The starting design is a nanobody set against the TolA C-terminal domain-containing protein of Pantoea. Residues are numbered sequentially along each chain, not by an antibody scheme.

Target: MKKTLTFICLILLAGCQTHTKQTPGKALSFPTALEIKNQCESETPQQVGSRELHVWMCQSVTAIESRFFDADKYQGKTCDIVITQPLGMQPTNVNAEGGDPALCTVALEATEQAINSGTFPMRPATLKDKFILHFAPEGG

Starting nanobody: EVQLVESGGGLVQAGGSLRLFCAASGFPIEGRSMAWLRQAPGKRREWVALIYARAIAFYADSVKDRFTISRDNAKNTVSLQMNSLKPEDTAIYFCARFDGGSGDLWGQGTQVTVSS

The two are predicted to dock like this:
Amino acid sequence: MKKTLTFICLILLAGCQTHTKQTPGKALSFPTALEIKNQCESETPQQVGSRELHVWMCQSVTAIESRFFDADKYQGKTCDIVITQPLGMQPTNVNAEGGDPALCTVALEATEQAINSGTFPMRPATLKDKFILHFAPEGG
Amino acid sequence: EVQLVESGGGLVQAGGSLRLFCAASGFPIEGRSMAWLRQAPGKRREWVALIYARAIAFYADSVKDRFTISRDNAKNTVSLQMNSLKPEDTAIYFCARFDGGSGDLWGQGTQVTVSS
Repeated sequence: MKKTLTFICLILLAGCQTHTKQTPGKALSFPTALEIKNQCESETPQQVGSRELHVWMCQSVTAIESRFFDADKYQGKTCDIVITQPLGMQPTNVNAEGGDPALCTVALEATEQAINSGTFPMRPATLKDKFILHFAPEGG
Repeated sequence: EVQLVESGGGLVQAGGSLRLFCAASGFPIEGRSMAWLRQAPGKRREWVALIYARAIAFYADSVKDRFTISRDNAKNTVSLQMNSLKPEDTAIYFCARFDGGSGDLWGQGTQVTVSS
């Protein structure tokens, strides 16, 4: 099989590791639920109304966007991800309900990985059980 | 100095559409969360829409499926497309730099009036 030269590309990947530009934890490290919680709580002023909802929004977005790569590839595309999350539980259903099929595939994957990794926050009582995340990436 | 300036408000009939614009000056909006809020007569300000730095937007239940927030980092603007307008959407609309709460920078607002 002549395509064993594909493994020469693996050698080139090892060569990429020897370059000086790498940030080793860039795409390989996901924030923990605690790190996300601490960041979002520190970024949300104590005296604002609806603080609980805004902390939840920060946490959910941070968890998902950390797993959403190549946003500029989907510039100008949209996808609606519908989440069902009963109070006190992790989401029980996640569906794409319209948009660009390729974007919806990766948006669903990012959302499911955030949930499965335990980084997706419990929702506040002020948010309904069923809500929509609108993906509309604006990469440069 | 840093400021946000809203435009595009006006009088429109119910069922109509309007597009609001927010021009930021003195700072780049790139990498920041930006928001639209509104205040109806005799009511408190409420969140309308929020756009995060990368991909995700949030909408208040009362405007979801009708309003679309978008950003143009190159023009340093945020916009709000408002479709299927209702009399209940009548308010002063404010652009804000989002800090997880009521925002740390506000525009002067633009009036939207929806007649039946």

Most of the contact comes from CDR2. Its L50, Y52, I56 and F58 cover a largely nonpolar helical face of the target around M57 and V61, while the backbones of A55 and A57 hydrogen-bond to target A136 and H134. From the framework, W47 meets target H54 and R71 meets target E138. All structures and binding effects here come from computation rather than experiment.

The first design combines Y52V, D99Q and G101R, and is expected to reduce affinity. Y52 lay across target M57, C58 and V61, whereas D99 and G101 only grazed the target. Losing the ring is a plausible cause, but no reliable binding arrangement emerges to check this against.

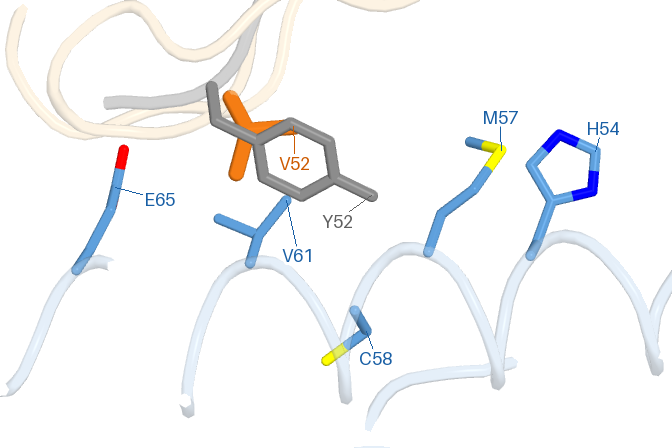
Y52V near target M57, C58 and V61, with the old side chain gray, the new one orange and target residues blue. These views use one predicted model apiece and draw its polar contacts as dashes; the description keeps to bonds found in a majority of the models.

With I51D, A55V and I56Q, affinity is also expected to fall, and the model cannot place the nanobody with confidence. I51 had no lasting contact, A55 sat against target F68 and P137, and I56 against target V61, I64 and F135. A polar glutamine probably suits that greasy patch poorly, though any of the three could be responsible.

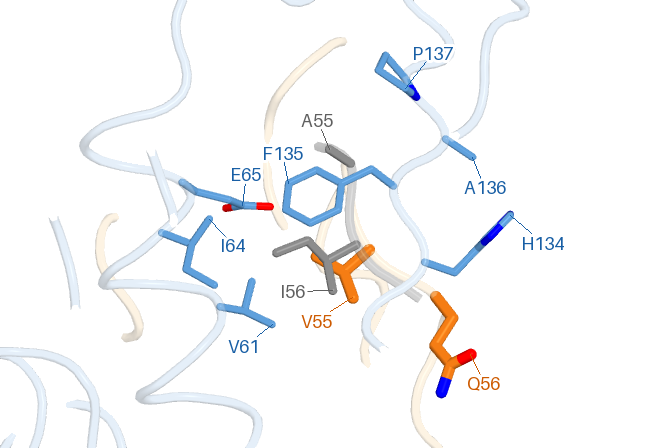
A55V and I56Q beside target V61, I64, F135 and P137.

Y52F, R54F and I56L together are expected to reduce affinity. They remove the hydroxyl of Y52, which bonded to the target's C58 backbone, take away a positive charge beside target E65, and move the branch point at position 56. The resulting complex is too uncertain to tell these effects apart.

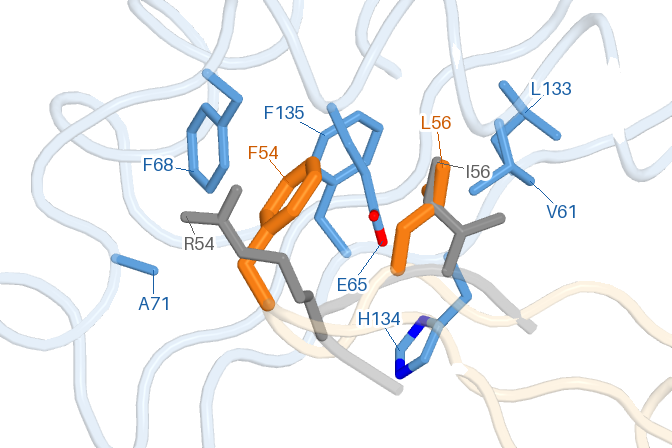
R54F and I56L among target V61, E65, F68 and F135.

The pair E30S and A53G is expected to enhance affinity, and this becomes the working design. Neither position had a steady contact before; now S30 brushes target E138, G53 brushes target E65, and the nanobody's R54 gains a salt bridge to that same E65. Shedding a negative charge near an acidic surface may help, as may a more flexible CDR2.

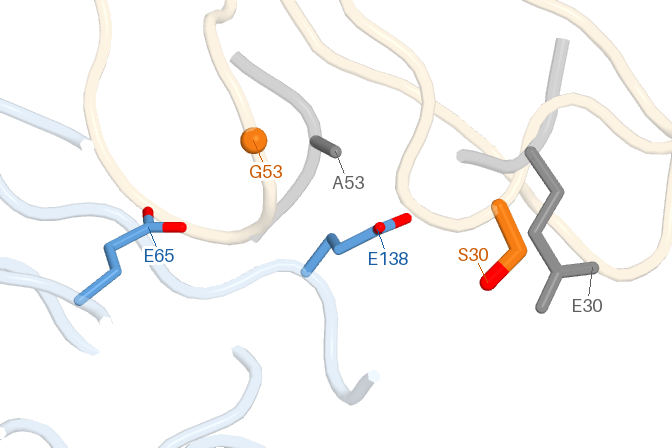
E30S and A53G with target E138 and E65.

Adding D99E and G101R leaves expected affinity about the same, so neither is kept. E99 only skims target S42 and E43, and R101 makes the backbone hydrogen bond to target S42 that glycine already made. The longer side chains add little, and the nanobody's R54 loses its salt bridge.

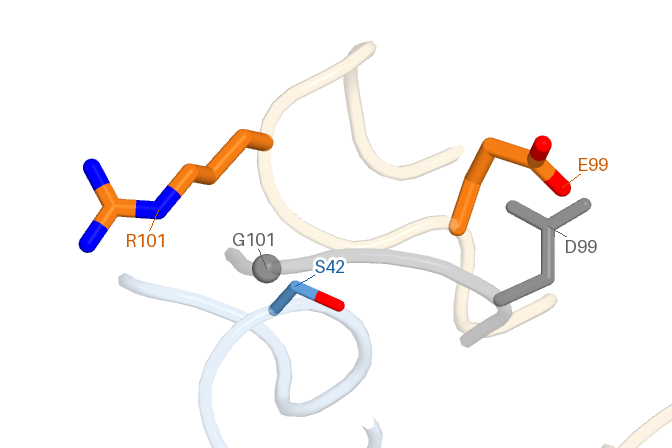
G101R and D99E near target S42.

Next come G53R and R54N, which are expected to reduce affinity and yield no trustworthy complex. R54 had the salt bridge to target E65 and hydrogen bonds to the target backbone at E65 and F68. Asparagine is short and neutral, and an arginine one position earlier may crowd the loop rather than replace those bonds.

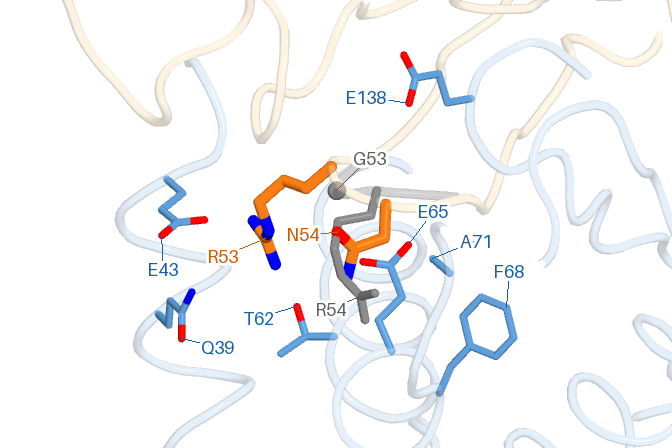
R54N and G53R around target E65, F68 and E138.

Reduced affinity is likewise expected from S30D, F98L and G100L, with the nanobody's placement again unresolved. Aspartate returns a negative charge near target E138, F98 gives up the ring that rested on target P45, and leucine adds bulk where G100 skirted target S42 and E43. Each is a possible cost.

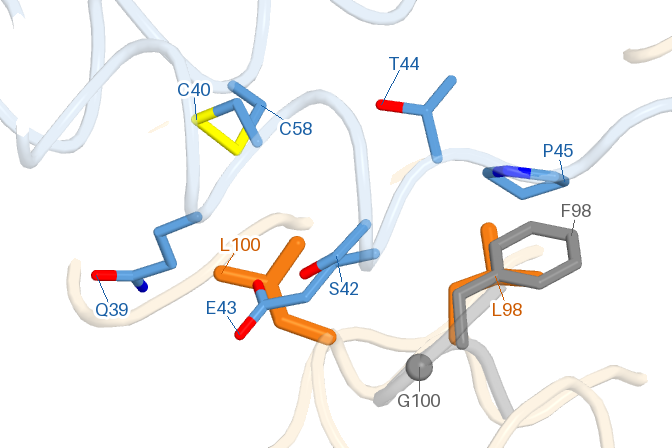
G100L and F98L beside target S42, E43 and P45.

A design carrying S33K, A57T and G101R is expected to enhance affinity, and all three join the working design. S33 had no regular partner, but the longer, positive K33 forms a salt bridge with target E43 and touches target C58. T57 keeps the backbone pairing with target H134 and adds a side-chain hydrogen bond to that backbone. R101 has no steady contact here, so the other two are the likelier contributors.

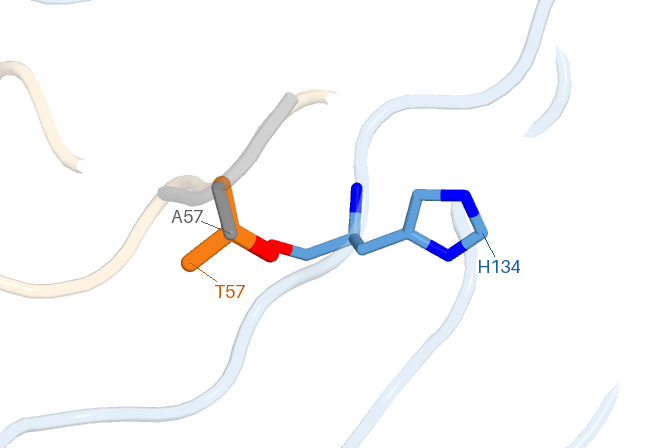
A57T next to target H134.

Y52W, I56M and F98V are expected to reduce affinity sharply. W52 still covers target M57 and C58 but lacks the tyrosine's hydrogen bond to target H54, and V98 no longer reaches target P45. M56 keeps the isoleucine's contacts and adds target L133, which evidently does not offset the cost of the combination.

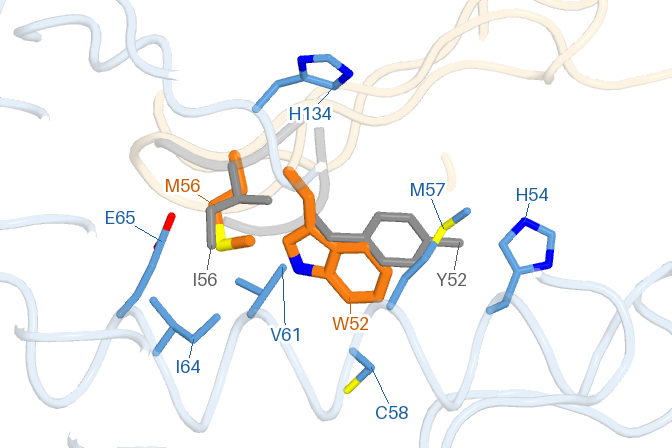
I56M and Y52W along target H54, M57, V61 and I64.

G100E alone makes little difference to expected affinity and is set aside. Glycine's backbone bond to target E43 gives way to a side-chain hydrogen bond with target S42, but the new carboxylate lies close to the negative charge of target E43. Gain and penalty may roughly cancel.

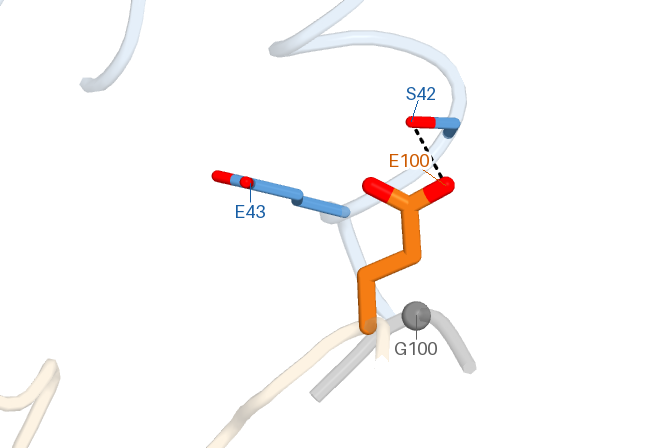
G100E beside target S42 and E43.

The single mutation F58L is expected to enhance affinity greatly, and it enters the working design. Phenylalanine touched target W56, M57, V61 and L133, while leucine touches only M57. Elsewhere, the nanobody's L50 reaches target L53 and its I56 reaches target L133, though other contacts drop away. The contacts do not readily explain so large a gain; perhaps the smaller side chain lets its neighbors settle better.

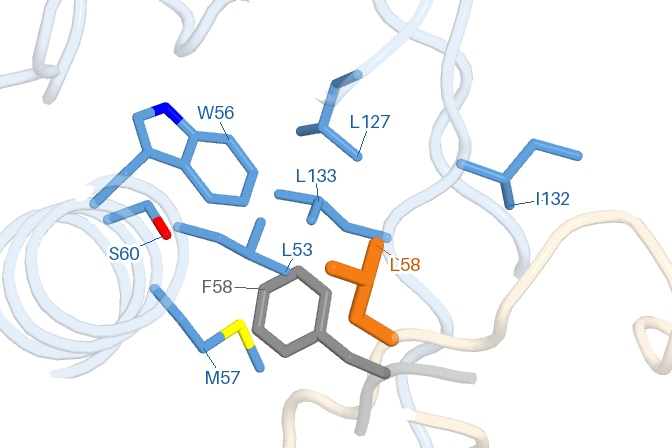
F58L near target W56, M57 and L133.

Combining I29V, D99V and D104I is expected to enhance affinity further, and all three are carried forward. D104 touched only target P45, whereas I104 spreads over target P45, Q47 and V48, a sensible match between a nonpolar side chain and a partly nonpolar loop. V99 removes a negative charge near target E43, and position 29 stays out of contact. Both CDR3 mutations could be helping.

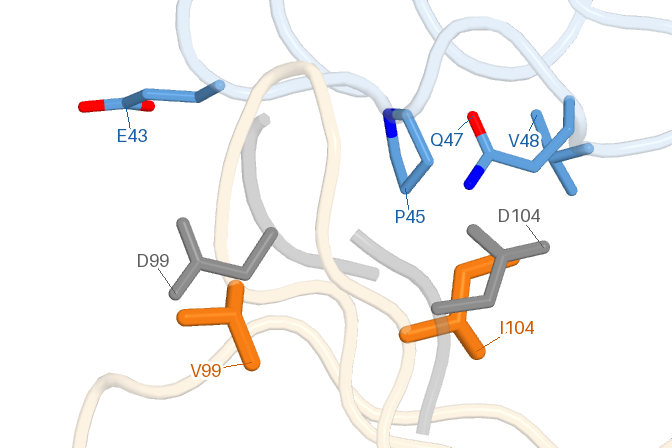
D104I and D99V with target E43, P45, Q47 and V48.

A large drop in affinity is expected for Y52T, T57I and G100Q. T52 bonds to target E65 but leaves target H54, M57 and C58, and I57 cannot make threonine's side-chain bond to target H134. Q100 meets target Q39 as the whole nanobody shifts, and K33 loses its close fit against target E43 and C58. The new contacts appear to be a poor exchange.

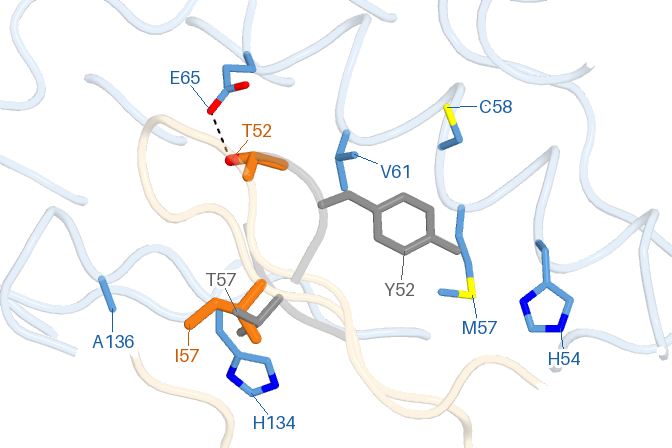
Y52T and T57I near target H54, M57, E65 and H134.

On its own, L50F is expected to reduce affinity substantially. The ring touches target H54 and M57 just as leucine did, while the nanobody's W47 trades target H54 for M57. These modest changes leave the size of the loss unexplained, although the space may be too tight for phenylalanine.

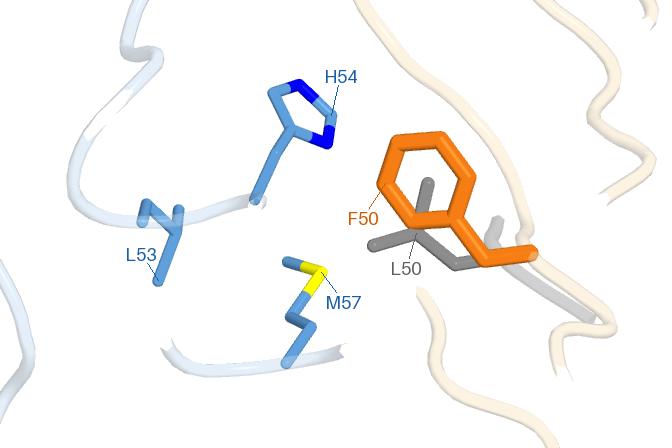
L50F against target L53, H54 and M57.

G53D, another single mutation, is also expected to reduce affinity markedly. Where glycine lightly touched target V61 and E65, aspartate sets one negative charge beside another, and the nanobody's K33 loses close contact with target E43 and C58. Repulsion and added bulk could both contribute.

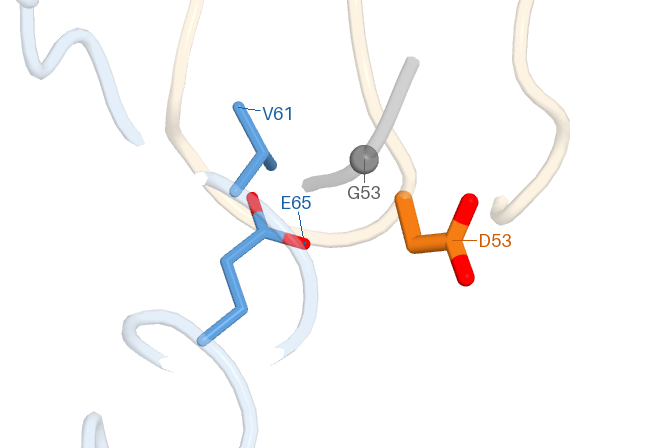
G53D facing target V61 and E65.

With G53K, I56V and G103M, expected affinity falls steeply. Despite its opposite charge, K53 only grazes target E43 and E65, and the nanobody's K33 is again loosened, suggesting that position 53 is short of room. The shorter V56 loses target I64, and M103 merely brushes target P45 and Q47. None of these is kept.

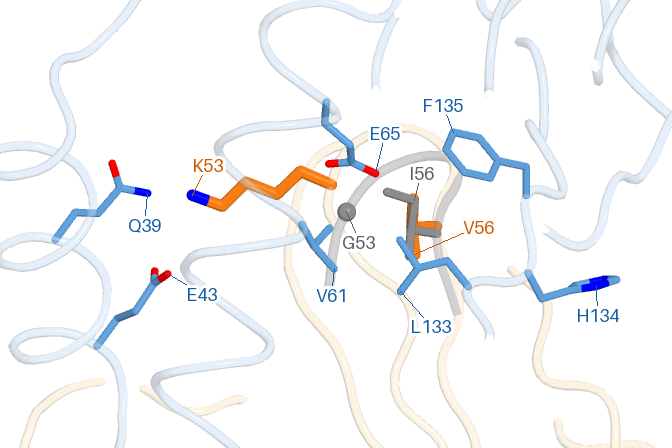
I56V and G53K among target E43, V61, E65 and F135.

The best design overall is therefore the working design, with I29V, E30S, S33K, A53G, A57T, F58L, D99V, G101R and D104I. It is expected to enhance affinity greatly over the start, and its interface is modelled with confidence.

Final nanobody: EVQLVESGGGLVQAGGSLRLFCAASGFPVSGRKMAWLRQAPGKRREWVALIYGRAITLYADSVKDRFTISRDNAKNTVSLQMNSLKPEDTAIYFCARFVGRSGILWGQGTQVTVSS

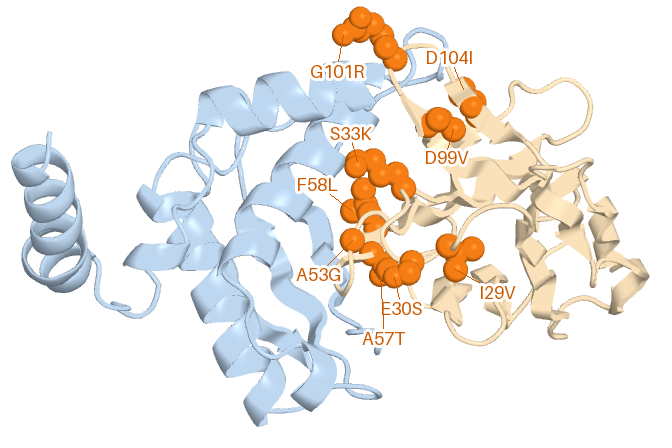
The final complex, with the target pale blue, the nanobody pale orange and side chains that differ from the start as orange spheres.

For this target, the predictions favor a CDR2 that fits the helical face without overfilling it. Leucine is preferred to phenylalanine at nanobody positions 50 and 58, each tested alone. Y52 offers both a ring for target M57, C58 and V61 and a hydroxyl for target H54, while I56 fills the patch around target I64 and F135. Every design replacing either fared worse, though always with other mutations present.

Around that core, the predictions favor positive side chains that reach the target's acids: K33 for target E43 and R54 for target E65. They also favor glycine at nanobody position 53, threonine at 57 to bond with the target's H134 backbone, and nonpolar F98 and I104 over target P45 and V48. These preferences rest largely on combined mutations. The things to avoid are extra bulk at nanobody positions 50, 53 and 58, a negative charge beside target E65, and the assumption that touching more target residues means higher predicted affinity.